Side-chain swaps in a minibinder against MepB

The target was MepB, a Mep operon protein from Bacillales, and the sequence used may cover only one domain of it. The site was a patch of strands and loops where aromatic side chains and a methionine lay among several lysines and an arginine. Nothing was measured at the bench: all structures and effects on binding were computed.

Target sequence: MKDFHQALSYINKMMYEPNHMIVQSIQEEKQNAAYGAGIFQIASTTIRFRVANVTATKVGQFVAFWEKDEHDKNQPYSYEQAADLLVITTFASETEFGQFIFPKELLLKQNILRSSSTKGKMAMRVYPVWDRPTSKQAMNTQEWQLPFFVDMSHSHKVPKEKIRELYSF

Starting binder, 70 residues: NLSELFDDVLDDFIAFAASFNPSSSSGSSSFGDYSFNELFRKFEEFAEQNVDPDTAKEMLKSFKKYLKSQ

This is the structural model for those sequences.
Amino acid sequence: MKDFHQALSYINKMMYEPNHMIVQSIQEEKQNAAYGAGIFQIASTTIRFRVANVTATKVGQFVAFWEKDEHDKNQPYSYEQAADLLVITTFASETEFGQFIFPKELLLKQNILRSSSTKGKMAMRVYPVWDRPTSKQAMNTQEWQLPFFVDMSHSHKVPKEKIRELYSF
Amino acid sequence: NLSELFDDVLDDFIAFAASFNPSSSSGSSSFGDYSFNELFRKFEEFAEQNVDPDTAKEMLKSFKKYLKSQ
Repeated sequence: MKDFHQALSYINKMMYEPNHMIVQSIQEEKQNAAYGAGIFQIASTTIRFRVANVTATKVGQFVAFWEKDEHDKNQPYSYEQAADLLVITTFASETEFGQFIFPKELLLKQNILRSSSTKGKMAMRVYPVWDRPTSKQAMNTQEWQLPFFVDMSHSHKVPKEKIRELYSF
Repeated sequence: NLSELFDDVLDDFIAFAASFNPSSSSGSSSFGDYSFNELFRKFEEFAEQNVDPDTAKEMLKSFKKYLKSQ
């Protein structure tokens, strides 16, 4: 499994540099480190970065995104303080990957970010295009996630326009 | 059914709990340094993000049995 720096270095080479996207203000996060956690910026857009993990018993990949409150207890990130994008990288192999690029407005709509009207969540499963869930709940989840998914697993079919659209908000 | 839903939530909670102590428990028990009472509270809070509070309380009963069985 790639740590934050290994994953970001690979993603930068394969995806950001070819699209003239300059990564700045790189900061690794200690919390959620098992999921390649960090923050960086591309232009004026702030990105919270994660790498999802395959788990032994279920289709899809798992990712955590929590913070500590003033009492040292875990809580979901708030909408007001959220990065502009939550970017969750999924690897199909050492070299084949895709990214979910979720704007904070979507995360609020899906009750992932905490607000006055939402409790938020501290983790979820993501279902890249190559995962085939069979439960109704998982298929419904994949259905709202895939419009925000960029498949980088096929070198001849890099979706440059979708990348630009999702990263600009 | 509740048993299948519990197994799904439990699998996700085990993966989630691994995120609490990545540096102290690499490859060992996901629940590391937490007491049973702390795990019960964390499990119920996690379950409530996915199901209603009454269902989460029922799942907590099953989680307590799971932990006793190790």

The binder's first helix made most of the initial contact. Its Asp8, Asp11 and Asp12 gathered around target Lys58, while its Ala15, Phe16, Ser19 and Phe20 lay along a surface that included target Tyr35, Phe62 and Trp66. From the second helix, Gln49 reached target Lys121 and Met122, and Arg41 sat near target Lys73. A script chose the swaps, and each step was built on and compared with the incumbent, the best design up to that point.

When Asp12Glu was introduced in the binder's first helix, the prediction was looser binding. Asp12 had formed salt bridges with target Lys58 and Arg125 and rested against target Phe62. The variant could not be placed reliably on the target, so its contacts were unknown. Glutamate keeps the charge but adds a methylene, which suggested that the reach of the carboxylate mattered here. Asp12 stayed.

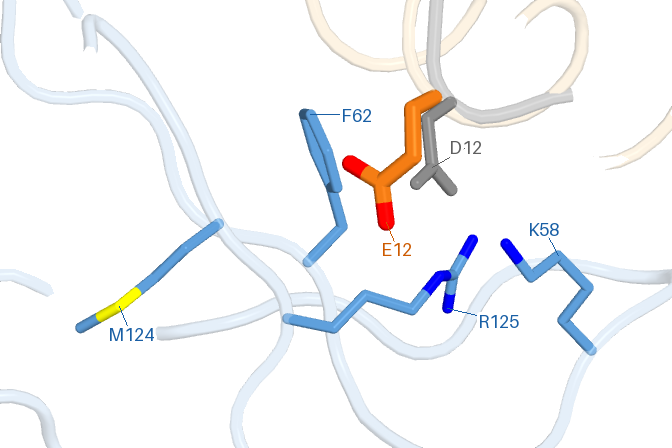
Asp12Glu laid onto the earlier design's pose, with the old side chain in gray, the new one in orange and target Lys58, Phe62, Met124 and Arg125 in blue. These views use one predicted model apiece and draw its polar contacts as dashes; the text follows the consensus of the predictions, so the two can differ.

The Phe16Thr variant's predicted affinity was lower than the incumbent's. On the first helix, Phe16 had nestled against target Phe62, Trp66, Met122 and Ala123, and no dependable bound structure emerged with threonine. A small, polar side chain probably could not cover this hydrophobic patch as the ring had. The swap was dropped.

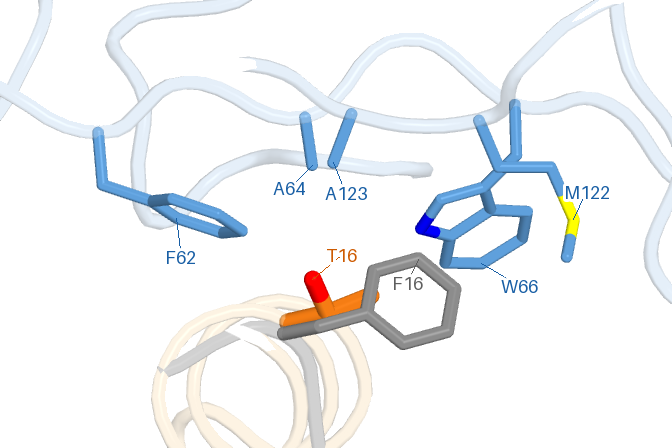
Phe16Thr superimposed on the earlier design's pose, with target Phe62, Trp66, Met122 and Ala123.

Once Ser19Leu was in the first helix, computed affinity was lower. The serine had touched target Tyr35 and hydrogen-bonded to target Trp66, while the leucine variant's placement was uncertain. Leucine has no hydroxyl to make that bond and may also have been too bulky for the space beside the rings. Ser19 was retained.

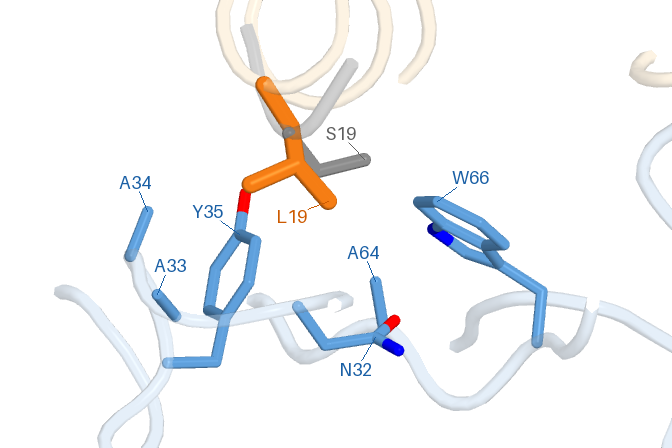
Ser19Leu with nearby target residues, including Tyr35, Ala64 and Trp66.

Introducing Asp12Ser gave looser predicted binding. Again there was no trustworthy pose to inspect, but a neutral serine could not have reproduced the aspartate's salt bridges to target Lys58 and Arg125. Together with the glutamate result, this implied that the position needed both a negative charge and a short side chain. The starting design remained the incumbent.

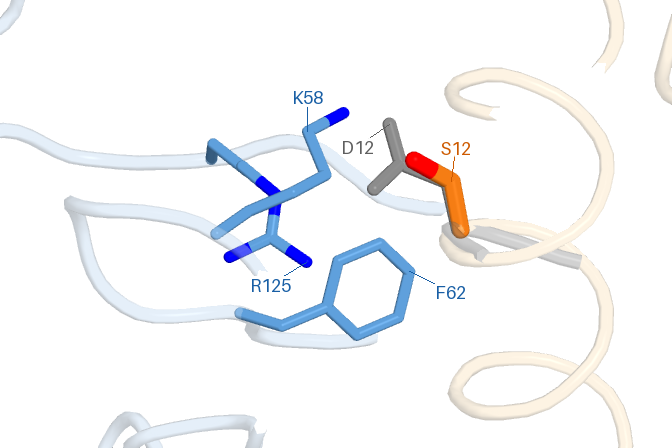
Asp12Ser overlaid on the earlier design's pose, beside target Lys58, Phe62 and Arg125.

Compared with the incumbent, the Phe20Ile variant had higher modelled affinity. Both the old and the new side chain leaned from the first helix onto target Trp66, and elsewhere a backbone hydrogen bond between binder Ala15 and target Tyr35 disappeared. The smaller, branched isoleucine may have fitted the indole ring more comfortably, though the contacts alone did not explain the gain. Ile20 was carried forward.

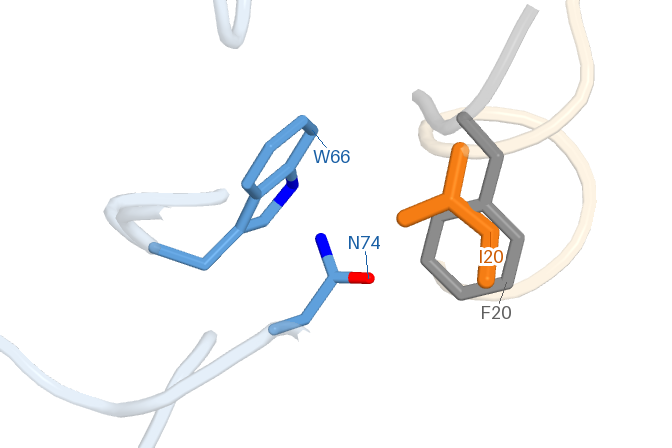
Phe20Ile next to target Trp66 and Asn74.

With Ala15His in the sequence, affinity was predicted to rise. Alanine had reached from the first helix only to target Phe62, whereas histidine touched target Thr55 as well. Binder Asp11 also gained packing against target Thr57 and a salt bridge with target Arg125, although binder Phe16 lost touch with target Phe62. The larger side chain plausibly filled unused space and settled the helix so that its acidic stretch engaged more fully. This variant became the incumbent.

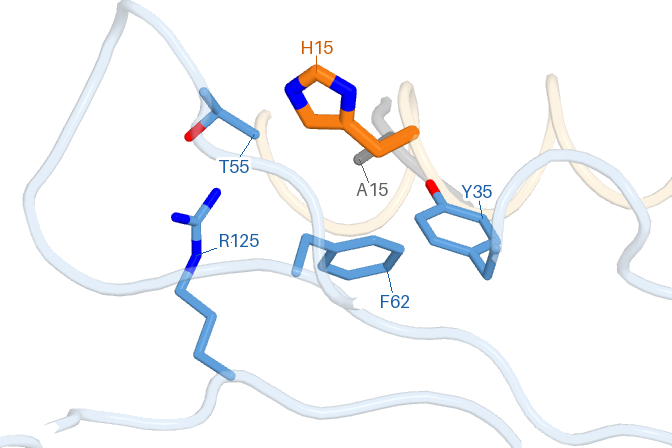
Ala15His among target Tyr35, Thr55, Phe62 and Arg125.

When Phe16Ile went in, the prediction was far looser binding. In the incumbent, the phenyl ring lay against target Trp66 and Met122; with isoleucine, the binder had no well-defined position on the target. Hydrophobicity alone was apparently not enough, and the same exchange that had helped at binder position 20 seemed to remove a needed flat surface here. Phe16 was kept.

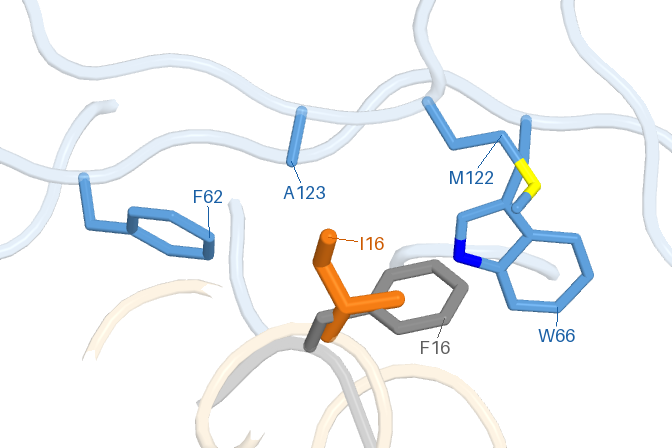
Phe16Ile facing target Phe62, Trp66, Met122 and Ala123.

The Glu45Gln variant's computed affinity exceeded the incumbent's. Glu45, on the second helix, had only grazed target Asn74 and Met122. Glutamine hydrogen-bonded to the backbone of that asparagine and settled against the methionine. Its amide can donate a hydrogen bond, as a charged carboxylate cannot, and costs less to withdraw from water, which likely suited this spot. Gln45 joined the design.

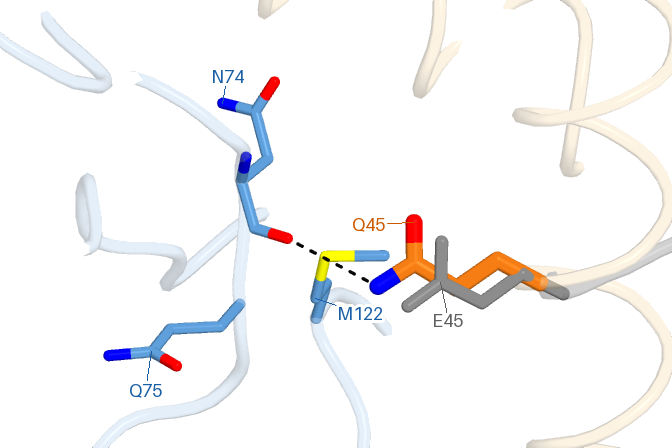
Glu45Gln alongside target Asn74, Gln75 and Met122.

Once Phe16Leu and Ser25Glu were both in the binder, expected affinity fell. Leu16 still met target Met122 but lacked the phenylalanine's contact with target Trp66. Binder position 25, in a loop, had no lasting contact with the target in either form. The missing ring contact was a plausible cause, but the swaps were not tested separately. Neither was kept.

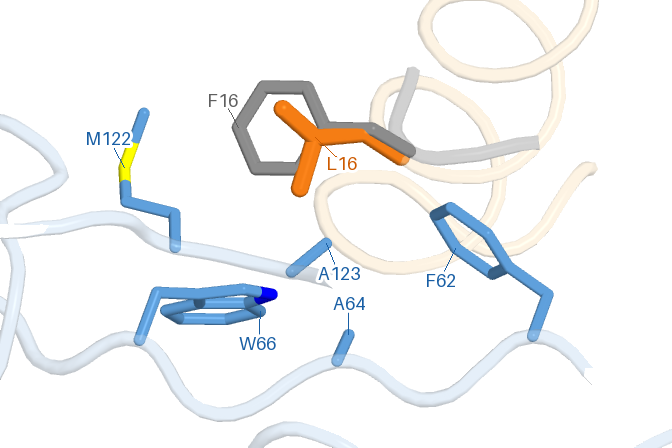
Phe16Leu with target Phe62, Ala64, Trp66, Met122 and Ala123.

Introducing Gln70Arg left predicted binding roughly steady. This residue, at the binder's C-terminal tip, made no persistent contact with the target before or after the swap, so the added charge presumably had nothing to act on. The incumbent stood, with Gln70.

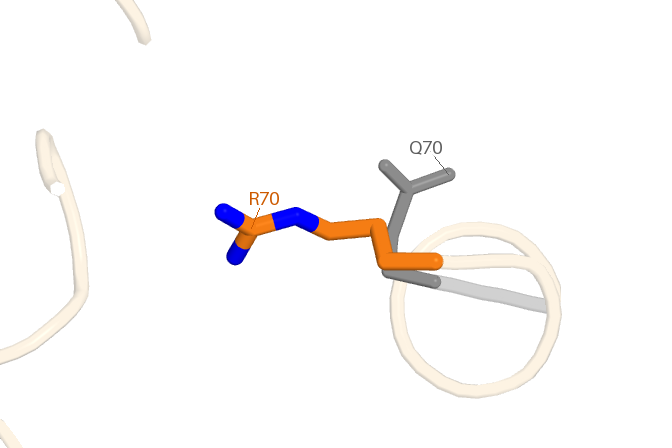
Gln70Arg, with no target residue close enough to be drawn.

A variant carrying Ser3Gln and Phe16Leu, both in the first helix, had lower modelled affinity than the incumbent. Neither serine nor glutamine at position 3 engaged the target consistently, and Leu16 again held on to target Met122 while losing target Trp66. Two setbacks sharing a swap cast suspicion on the leucine, though neither isolated its effect. The pair was discarded.

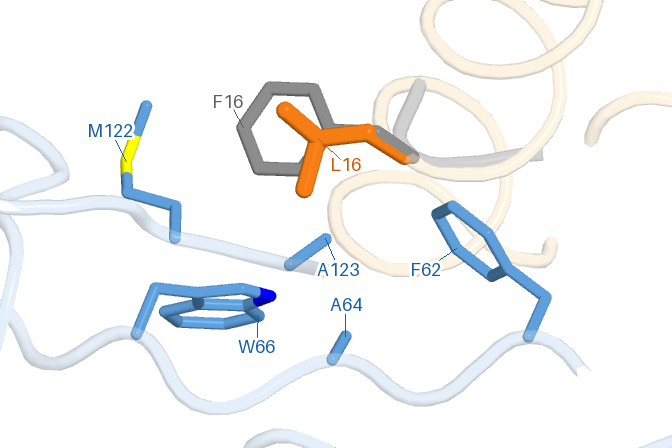
Phe16Leu in the variant that also carried Ser3Gln, near target Phe62, Trp66, Met122 and Ala123.

With Lys42Leu and Ser69Ala in place, predicted affinity was higher. On the second helix, lysine and leucine alike only brushed target Asn74, and position 69 on the third helix had no stable target contact either way. Elsewhere, binder Phe16 regained its contact with target Phe62, while a salt bridge between binder Glu48 and target Lys119 was lost. Removing a positive charge near a lysine-rich surface could have helped, as could alanine's preference for helices, but the contacts offered no clear explanation and neither swap could be credited alone. Both were carried forward.

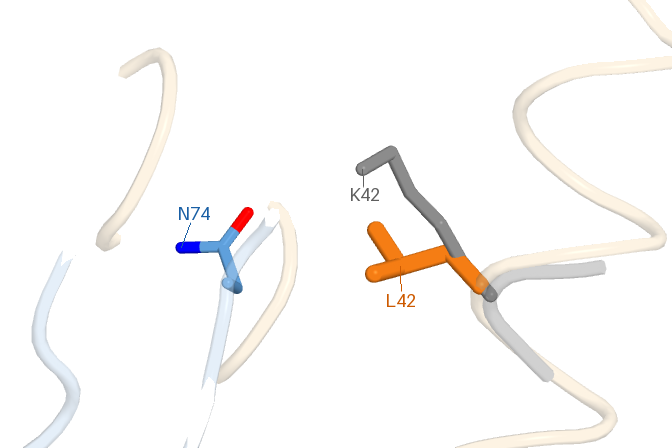
Lys42Leu beside target Asn74.

When Ser30Ala was introduced, computed binding held about level. The residue lay in a binder loop and formed no regular contact with the target, with or without its hydroxyl, which fitted the lack of an effect. The swap was not adopted.

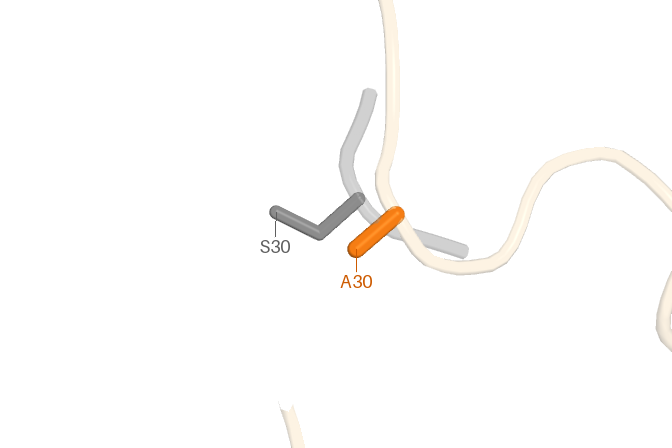
Ser30Ala, with no target residue near enough to appear.

The Phe16His variant's predicted affinity was far below the incumbent's. Phe16 had been touching target Phe62, Trp66 and Met122, and histidine kept only the methionine contact. Although flat and aromatic, histidine is smaller and much more polar. Taken with the earlier swaps here, this pointed to a need for a ring that was both large and nonpolar. Phe16 stayed.

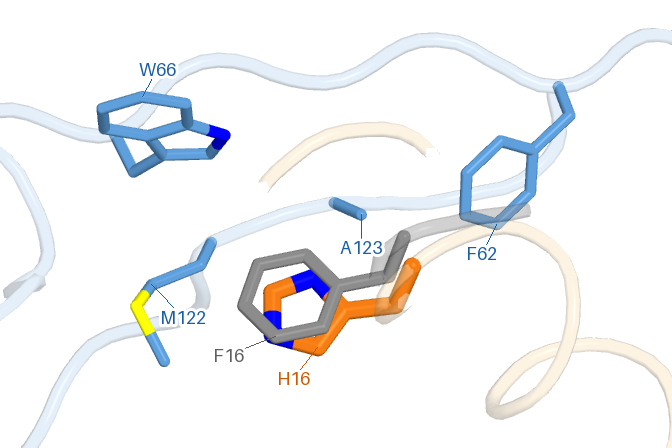
Phe16His opposite target Phe62, Trp66, Met122 and Ala123.

Once Tyr34Phe and Arg41Glu were in the sequence, modelled affinity was essentially unchanged. Binder loop position 34 had no sustained target contact with either ring. On the second helix, Arg41 had put a positive charge close to target Lys73, and glutamate turned that pairing into a salt bridge. The bridge may have been worth little, as is common where water competes for the charges, or the two swaps may have offset each other. The incumbent kept Tyr34 and Arg41.

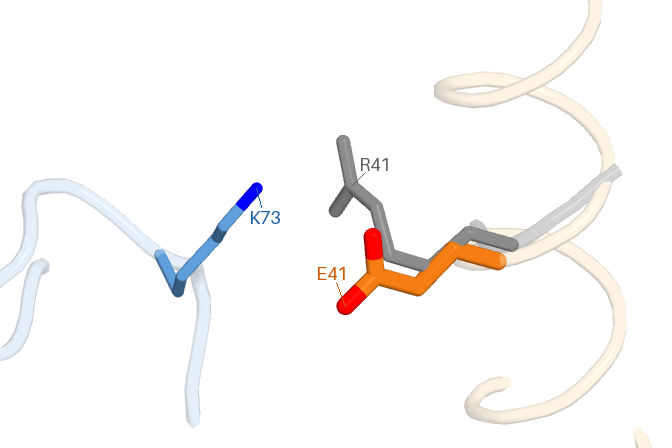
Arg41Glu and target Lys73.

Introducing Ile20Tyr led to much looser predicted binding. By then the isoleucine rested on both Trp66 and Asn74 of the target. Tyrosine preserved those contacts and added hydrogen bonds to target Lys68 and Asn74, but binder Ser19 lost its hydrogen bond to target Trp66. Since phenylalanine had also fared worse than isoleucine here, a bulky ring probably fitted this position poorly, and tyrosine may have disturbed its neighbour in reaching new partners. Ile20 was retained.

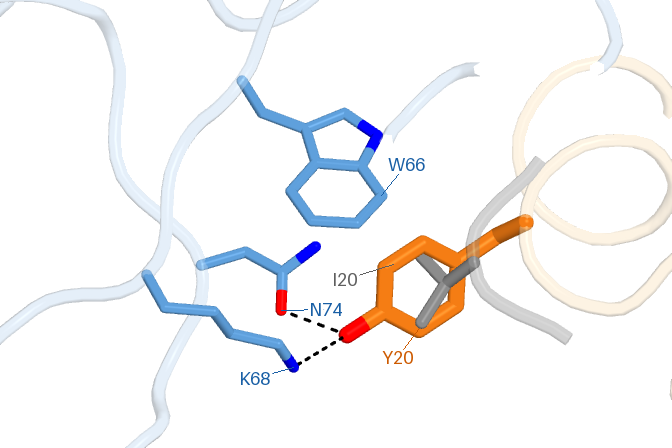
Ile20Tyr with target Trp66, Lys68 and Asn74.

The Asn1Gly variant's expected affinity was about the same as the incumbent's. At the binder's N-terminus, neither residue held a contact with the target, so removing the side chain seemingly cost nothing and gained nothing. Asn1 was left in place.

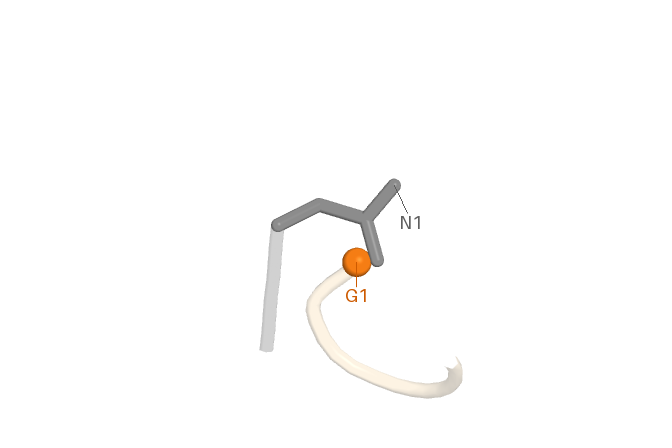
Asn1Gly, with no target residue within drawing distance.

The best design overall combined Ala15His, Phe20Ile, Lys42Leu, Glu45Gln and Ser69Ala. It was predicted to bind far better than the starting design, and its interface was modelled with confidence.

Final binder: NLSELFDDVLDDFIHFAASINPSSSSGSSSFGDYSFNELFRLFEQFAEQNVDPDTAKEMLKSFKKYLKAQ

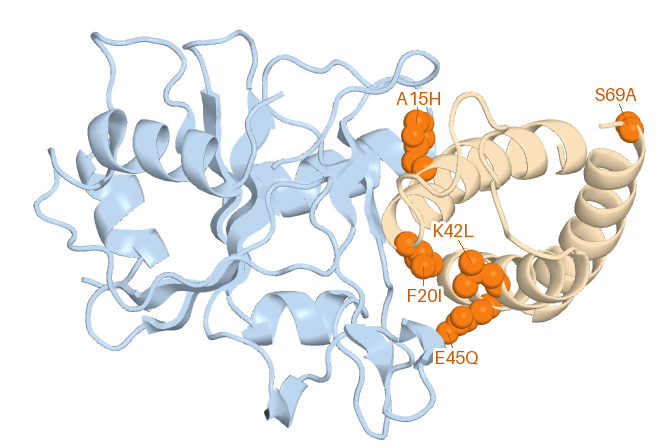
The whole final complex, with the target in pale blue, the binder in pale orange and the side chains that differ from the start as orange spheres.

The predictions favored a binder whose first helix presented acidic residues to the target's basic patch and closely fitted side chains to its aromatic surface. Binder Asp12 bridged target Lys58 and Arg125 and did better than either a longer acid or a neutral serine. Binder Asp8 and Asp11 supported that region, though they were never varied. Position 15 did better with histidine, reaching target Thr55 and Phe62, than with alanine. Position 16 called for phenylalanine against target Phe62, Trp66 and Met122. Beside target Trp66, the preferred binder residues were a small, hydrogen-bonding serine at 19 and a branched, aliphatic isoleucine at 20.

On the second helix, the favored design used the neutral amides of Gln45 and Gln49 to hydrogen-bond to the target backbone and lie against target Met122, with only Gln45 tested against an alternative. Binder Leu42 and Ala69 were supported only as a pair. The predictions argued against lengthening or neutralising binder Asp12, putting a smaller or more polar residue at 16, and adding bulk at 19 or a ring at 20. Lone swaps at the binder's termini or in its loop away from the target made little difference, and a new salt bridge or hydrogen bond did not by itself ensure tighter predicted binding.